# Designing a nanobody against ribosomal silencing factor RsfS

The target, bacterial RsfS: MAGRIASIASDRKAIDLVVVDLRGMVGYTDFFVVCSGNTERQTKAIHDAVYRELKDGAALLPRRSEGLGEARWILLDYLDVVLHVFTPDAREFYRLENLWGDAPKRVVE

The starting nanobody, with both chains numbered sequentially: EVQLVESGGGLVQAGGSLRLSCVASGIVSNLKNMAWYRQPPGNERDWVATILRDLGLSADSVKGRFTVSRDNAKNTLYLQMNSLEPEDTATYYCWDNARRIWGQGTLVTVSS

Folding the sequences together gives this model.
Amino acid sequence: MAGRIASIASDRKAIDLVVVDLRGMVGYTDFFVVCSGNTERQTKAIHDAVYRELKDGAALLPRRSEGLGEARWILLDYLDVVLHVFTPDAREFYRLENLWGDAPKRVVE
Amino acid sequence: EVQLVESGGGLVQAGGSLRLSCVASGIVSNLKNMAWYRQPPGNERDWVATILRDLGLSADSVKGRFTVSRDNAKNTLYLQMNSLEPEDTATYYCWDNARRIWGQGTLVTVSS
């Protein structure tokens, strides 16, 4: 499922797309998919594409969706996979990827 | 400047519960990536739990027993610790990941 979310985000021109493998470290989820959109509109567009395609193509809804108002950090919780969509400045500020520095990461193009 | 102050530690019997608090002071905003770590006596500081916006995540070692939460109105991060074991004895630290700031810590001692 992480690969599917990453593919949808990549097709919507998500920047710096990374899949973080959290298995064996975190008791809630297996993967983060982390990416950027250059603007708040682009972060929303990435969110909308992932949300719609998983809903329409897989009948999957996220358990939670946060951050759509300001759209500088959008979080979609699909349980096994959590999608994070940042503006570049918010990504640098929150430093999400540094929390589990030893976790395996895969850059997606 | 942001400062973090933990409280709620103390002595508790095995099987008991404690709730830790971390109050952020100063000009505080964007406290959306916060964590709890613990340092057992003579050991390194270990990750315990993180909150990302309202999503709480915990280490496998405390899964089902510890819950992280946040009250934005009070600028306070919480750690609810249930079913405590002697192995949970440690100094517990609050961490702001964005700003890279530690609190001073609060000692939790779990007796058998």
């Amino acid at each position: 499922m992480a690969g599917r979310i990453a593919s949808i985000a990549s097709d919507r021109k998500a920047i710096d797309l990374v899949v973080v493998d959290l298995r064996g470290m975190v008791g809630y989820t297996d993967f983060f998919v982390v990416c950027s959109g250059n603007t708040e509109r682009q972060t929303k567009a990435i969110h909308d594409a992932v949300y719609r395609e998983l809903k329409d193509g897989a009948a999957l809804l996220p358990r939670r969706s946060e951050g759509l108002g300001e759209a500088r950090w959008i979080l979609l919780d699909y349980l096994d996979v959590v999608l994070h969509v940042f503006t570049p400045d918010a990504r640098e500020f929150y430093r999400l990827e540094n929390l589990w520095g030893d976790a395996p990461k895969r850059v997606v193009e | 400047e942001v400062q973090l102050v933990e409280s709620g530690g103390g002595l508790v019997q095995a099987g008991g519960s404690l709730r830790l608090s971390c109050v952020a002071s100063g000009i505080v905003s964007n406290l959306k990536n916060m964590a709890w770590y613990r340092q057992p006596p003579g050991n390194e500081r270990d990750w315990v739990a993180t909150i990302l916006r309202d999503l709480g995540l915990s280490a496998d070692s405390v899964k089902g027993r510890f819950t992280v939460s946040r009250d934005n109105a009070k600028n306070t991060l919480y750690l609810q610790m249930n079913s405590l074991e002697p192995e949970d004895t440690a100094t517990y630290y609050c961490w702001d990941n964005a700003r890279r700031i530690w609190g001073q810590g609060t000692l939790v001692t779990v007796s058998s």

The structures and binding outcomes described here are computed, not measured.

## CDR2 and the CDR3 edge

Q: In CDR2 of the starting template, L55 lies against target Y28, R64, L75 and V82. What does L55I do?

A: Predicted binding is greatly reduced. Isoleucine loses target V82, and binder R53 loses its salt bridge to target E70. Branching nearer the backbone probably fits this hollow poorly.

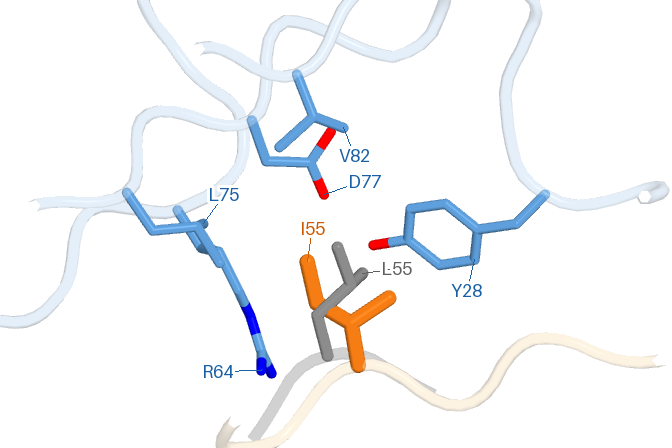
L55I with target Y28, R64, L75 and V82; close-ups show the old side chain in gray, the new in orange and target residues in blue. These views use one predicted model apiece and draw its polar contacts as dashes; only those that persist from model to model count as bonds in the text.

Q: Binder S58 makes a backbone-to-backbone hydrogen bond with target G27. How does S58A fare?

A: Predicted binding is essentially unchanged, and the template keeps serine. The bond survives, as expected for one that uses no side-chain atoms.

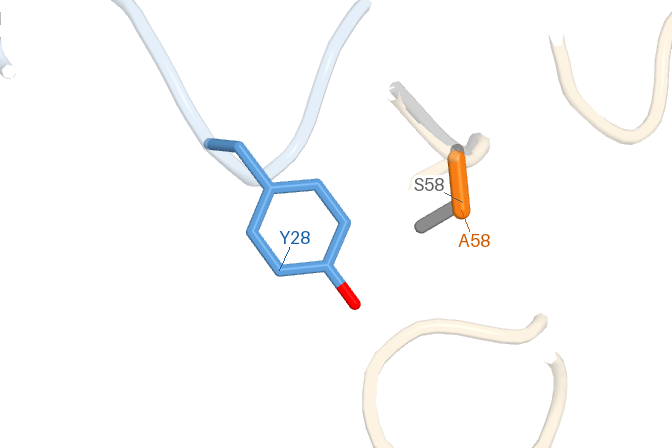
S58A with target Y28.

Q: In CDR3, A98 touches target F93 and Y94, while R100 rests against the similarly charged target R95. What comes of A98E+R100D?

A: The design ranks far lower, with no reliable binding pose. Glutamate may be unwelcome against aromatic rings, but the two replacements cannot be judged separately.

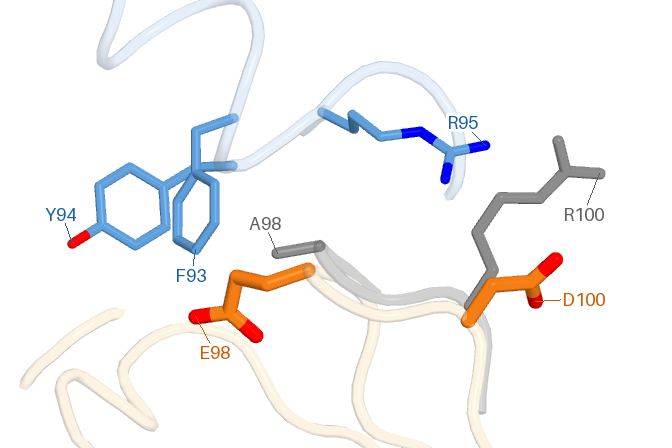
A98E+R100D with target F93, Y94 and R95.

## CDR2 across the target's strands

Q: Binder G56 only grazes target Y28. What happens with G56Y?

A: Predicted affinity falls. Tyrosine adds no real contact, while binder N30 loses target Y94 and binder D60 loses its hydrogen bond to target G27. The loop may need glycine's flexibility.

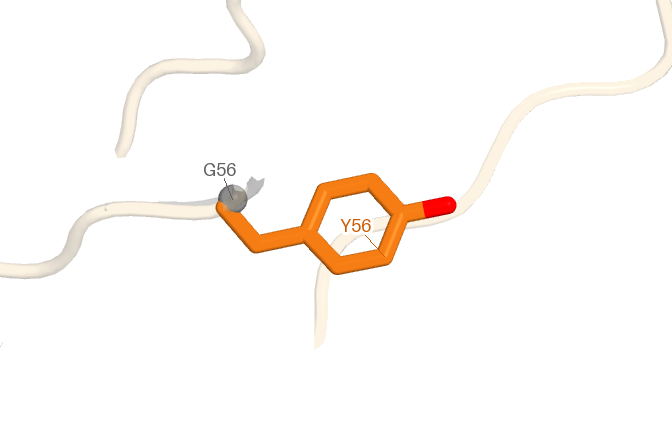
G56Y, with no target residue near enough to draw.

Q: What about L55I+G56A, changing the leucine against target Y28, R64, L75 and V82 and the glycine that skims target Y28?

A: This ranks much worse, and the binder cannot be placed with confidence. L55I is already costly alone, so alanine's share is unknown.

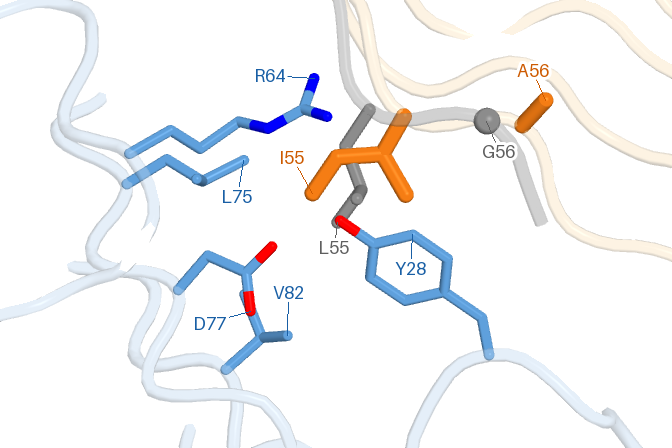
L55I+G56A with target Y28, R64, L75 and V82.

Q: Binder L52 nestles among target F32, W73 and L96. How does L52W compare?

A: It is predicted to diminish binding sharply, and no dependable pose emerges. The pocket is hydrophobic, but probably too tight for tryptophan.

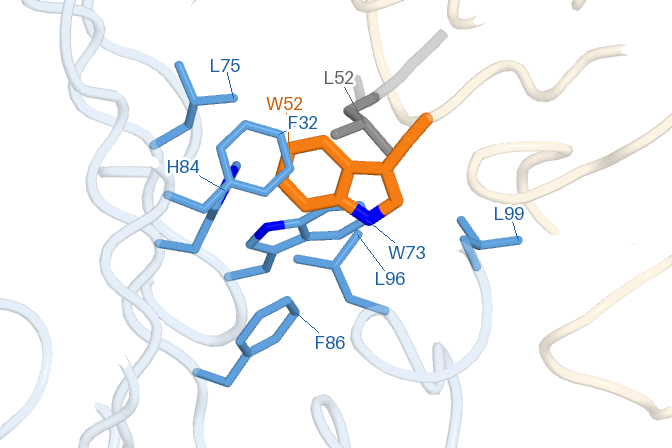
L52W with target F32, W73, H84 and L96.

Q: Binder R53 touches target E66, W73 and L75, forms salt bridges with E66 and E70, and hydrogen-bonds to the W73 backbone. What does R53M bring?

A: Predicted binding is improved, and this becomes the template. Methionine lies along target E66, G67, W73 and I74, without arginine's polar bonds. Binder N30 also stops packing on target Y94, and binder D60 loses its bond to target G27. The contacts do not readily explain the gain, though a flexible nonpolar chain may cover this surface without the cost of stripping water from a charge.

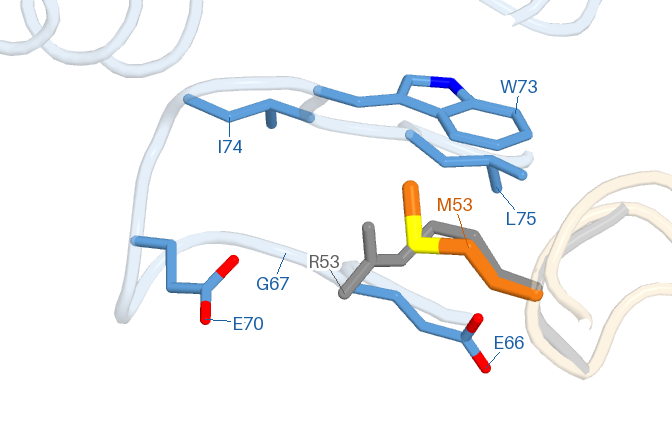
R53M with target E66, G67, E70, W73 and I74.

Q: Binder L55 now touches target Y28, L75 and V82. What is the effect of L55A?

A: Predicted affinity falls steeply, and the pose becomes uncertain. A methyl group likely leaves the hollow largely empty.

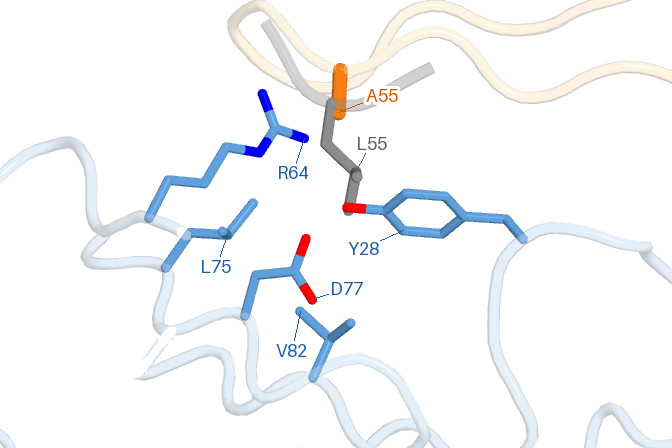
L55A with target Y28, R64, L75 and V82.

Q: With M53 in place, how does L55I fare at that same contact with target Y28, L75 and V82?

A: It ranks lower. Isoleucine touches target Y28, R64 and L75 but again misses V82, suggesting that shape matters as well as hydrophobicity.

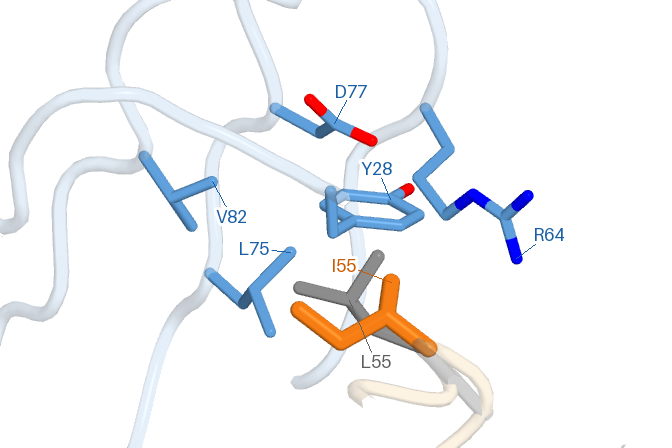
L55I with target Y28, R64, L75 and V82.

## CDR1 and the CDR2 core

Q: In CDR1, S29 has no consistent contact with the target. What does S29G do?

A: The design ranks about level, so serine stays. Glycine makes no lasting contact either, and the position seems peripheral.

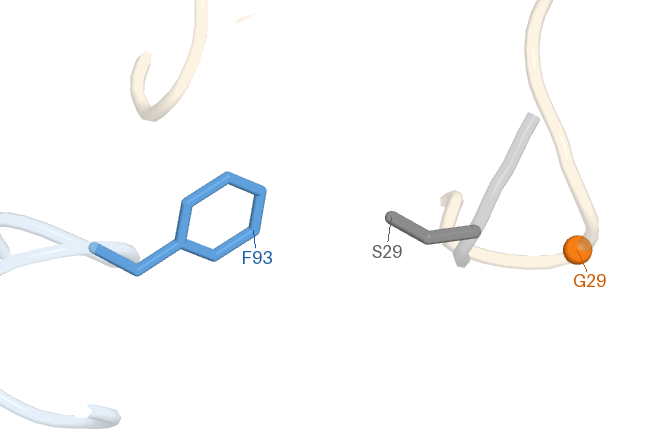
S29G with target F93.

Q: Binder L52 meets target F32, W73 and L96, and binder L55 meets target Y28, L75 and V82. What follows from L52F+L55K?

A: Predicted binding is severely reduced, with no trustworthy pose. A ring may crowd one site and a charge may suit the other poorly, but either could be responsible.

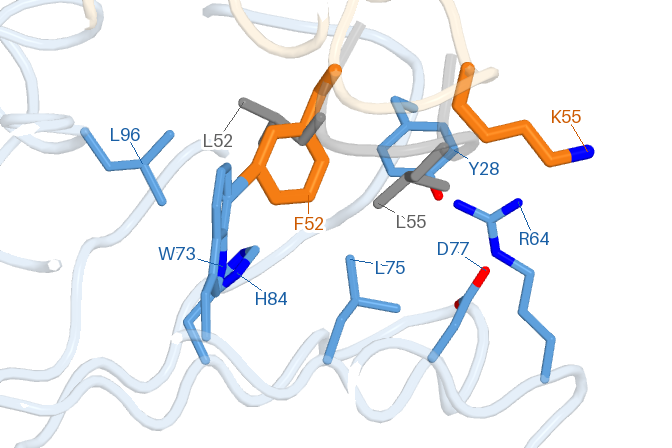
L52F+L55K with target Y28, R64, W73, L75 and L96.

Q: Binder D54 hydrogen-bonds through its backbone to target R64 and E66, with its negative charge close to E66. How does D54T turn out?

A: Predicted affinity rises, and the template takes on T54. Threonine keeps the backbone bonds, adds side-chain hydrogen bonds to target R64 and E66, and rests against E66. Binder L55 regains target R64, and binder N97 gains a backbone bond to target R95. Relief of charge repulsion is a likely cause.

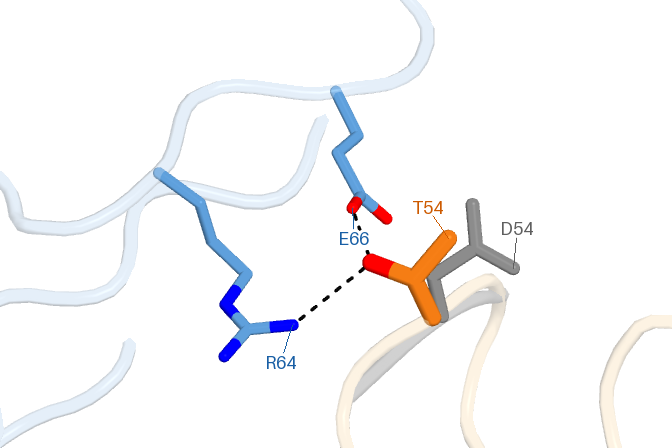
D54T with target R64 and E66.

## The helical patch and the CDR2 contacts

Q: Binder A98 sits against target F93 and Y94. What is the result of A98S?

A: Predicted binding stays about the same, and alanine is retained. Serine touches target F93 and hydrogen-bonds to its backbone but loses Y94, while binder N97 adds a bond to target R95. The polar gains may offset the lost packing.

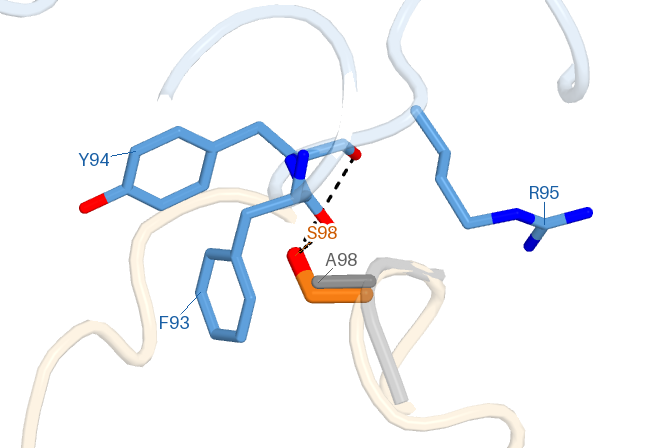
A98S with target F93, Y94 and R95.

Q: Binder T54 bonds to target R64 and E66, and binder L57 covers target V26, Y28, F32 and W100. What does T54N+L57G do?

A: The pair ranks worse. Asparagine keeps the backbone bonds but not the side-chain ones, and glycine merely brushes target G27 and Y28. Binder W47 loses target W100, binder L55 loses target R64, and binder N97 loses its backbone bond to target R95. Uncovering the hydrophobic patch is a plausible cause, though neither replacement is tested alone.

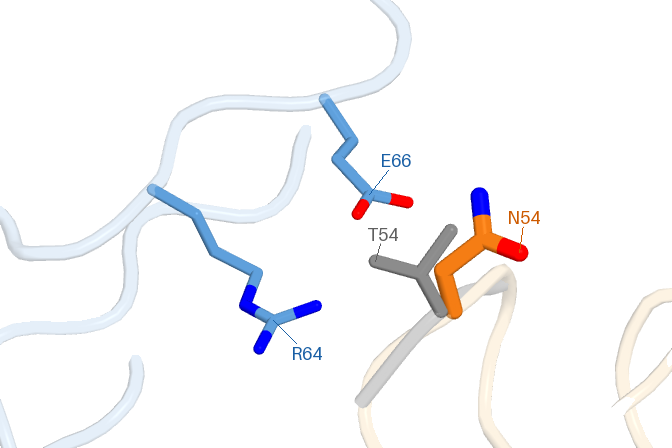
T54N with target R64 and E66.

Q: Binder N33 touches target W73 and hydrogen-bonds to the Y94 backbone, while binder R100 lies against positively charged target R95. How does N33V+R100Q fare?

A: It is predicted to boost binding and becomes the template. Valine trades the hydrogen bond for packing against target W73, Y94 and L99, and glutamine touches target R95 without repelling it. Binder T50 gains target W100, and a backbone bond to target R95 shifts from binder N97 to A98. Better nonpolar packing, less repulsion or both could account for the gain.

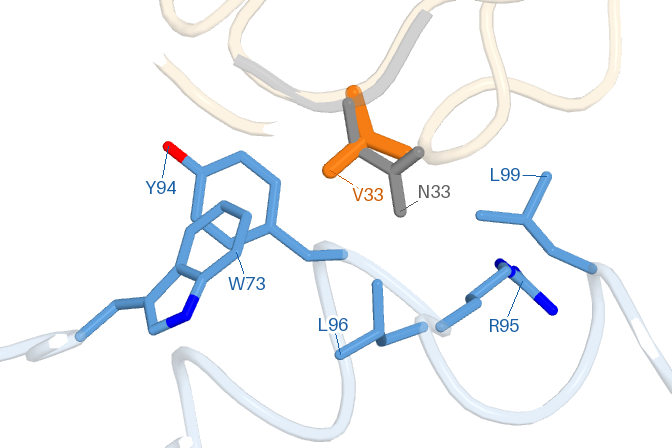
N33V with target W73, Y94, L96 and L99.

Q: Binder L52 contacts target F32, W73 and L96; binder A98 contacts target F93 and Y94 and bonds through its backbone to R95. What happens with L52D+A98G?

A: The design ranks far worse, and its placement is unresolved. Burying aspartate in a nonpolar pocket is probably costly, although glycine's loss of a methyl group may contribute.

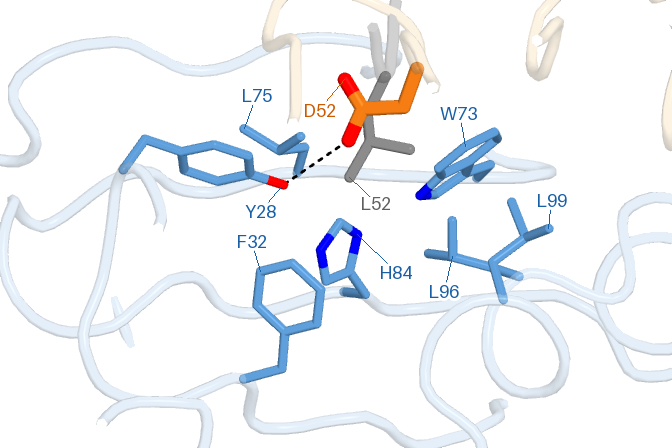
L52D with target F32, W73, H84 and L96.

## CDR2 beside target R64, E66 and G27

Q: Binder T54 rests on target E66 and bonds to R64 and E66 through both backbone and side chain. What does T54R change?

A: Predicted affinity holds roughly steady, so threonine remains. Arginine keeps the backbone bonds and the packing, but makes no side-chain hydrogen bonds or salt bridge. This suggests that shedding aspartate's charge matters more than threonine's extra bonds.

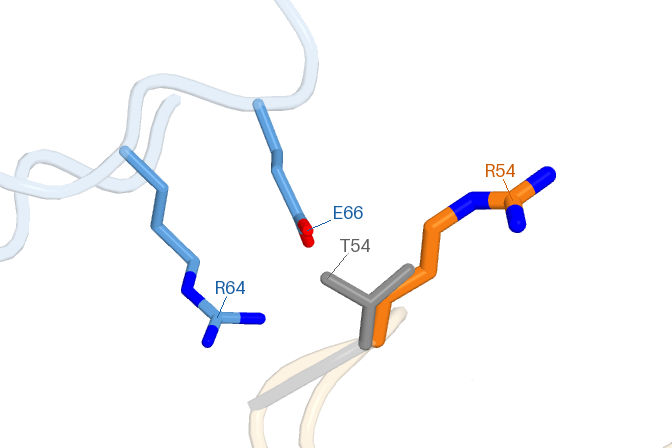
T54R with target R64 and E66.

Q: Binder S58 still bonds backbone to backbone with target G27. How does S58A do in this template?

A: It ranks about the same and is not adopted. The bond persists, so the serine hydroxyl again appears dispensable.

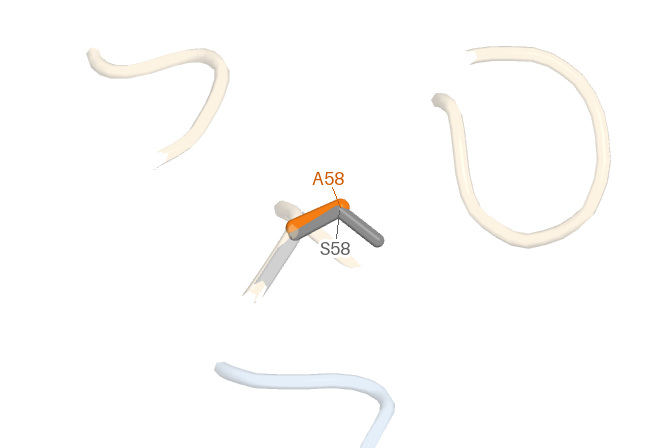
S58A, with no target residue within drawing range.

Q: Binder L55 sits among target Y28, R64, L75 and V82. What comes of L55W?

A: Predicted binding is reduced. Tryptophan touches target F32, R64 and V82 but loses Y28 and L75. Binder S58 gains a hydrogen bond to target Y28, but binder T50 loses target W100, binder L57 loses target F32, and binder T54 loses its backbone bond to target R64. The bulky ring seems to displace its neighbors.

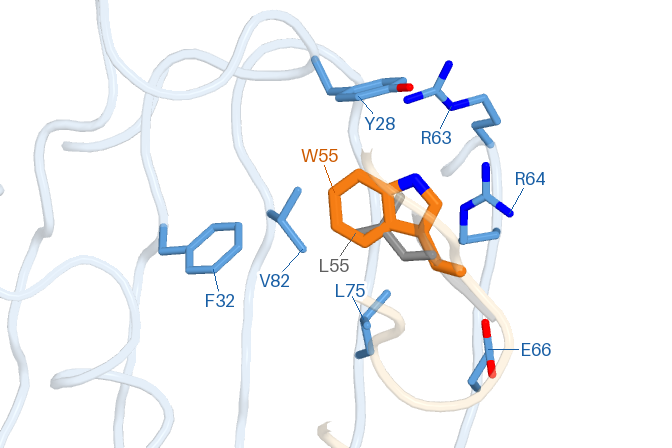
L55W with target Y28, F32, R64, L75 and V82.

## The interface as a whole

The best design carries N33V+R53M+D54T+R100Q. It ranks far higher than the start, and its interface is predicted with confidence.

Its sequence: EVQLVESGGGLVQAGGSLRLSCVASGIVSNLKVMAWYRQPPGNERDWVATILMTLGLSADSVKGRFTVSRDNAKNTLYLQMNSLEPEDTATYYCWDNARQIWGQGTLVTVSS

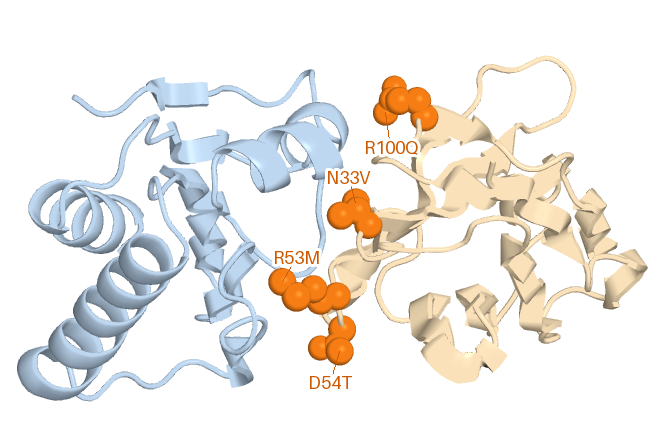
The whole final complex, with the target in pale blue, the binder in pale orange and side chains that differ from the start as orange spheres.

The predictions favor a closely fitted hydrophobic core in CDR2. Binder position 52 suits leucine, among target F32, W73 and L96, as does position 55, among target Y28, R64, L75 and V82. Binder L57 and framework W47 cover the neighboring patch at target V26 and W100. Glycine is preferred to tyrosine at binder position 56.

Along the target's strands, methionine is favored over arginine at binder position 53, where it finally rests on target E66, W73 and L75. Position 54 accepts threonine or arginine, with its backbone bonded to target R64 and E66. Position 58 also binds through its backbone, and takes serine or alanine.

At the helical patch, the predictions favor nonpolar V33 together with neutral Q100 on the binder, facing target Y94, L99 and R95. A small alanine or serine serves at position 98, beside target F93.

The modelled results argue against enlarging binder L52, resizing or reshaping L55, and placing a negative charge next to target E66. With less certainty, since the evidence comes from paired replacements, they also discourage charges at binder positions 52, 55 and 98, and removal of the L57 side chain.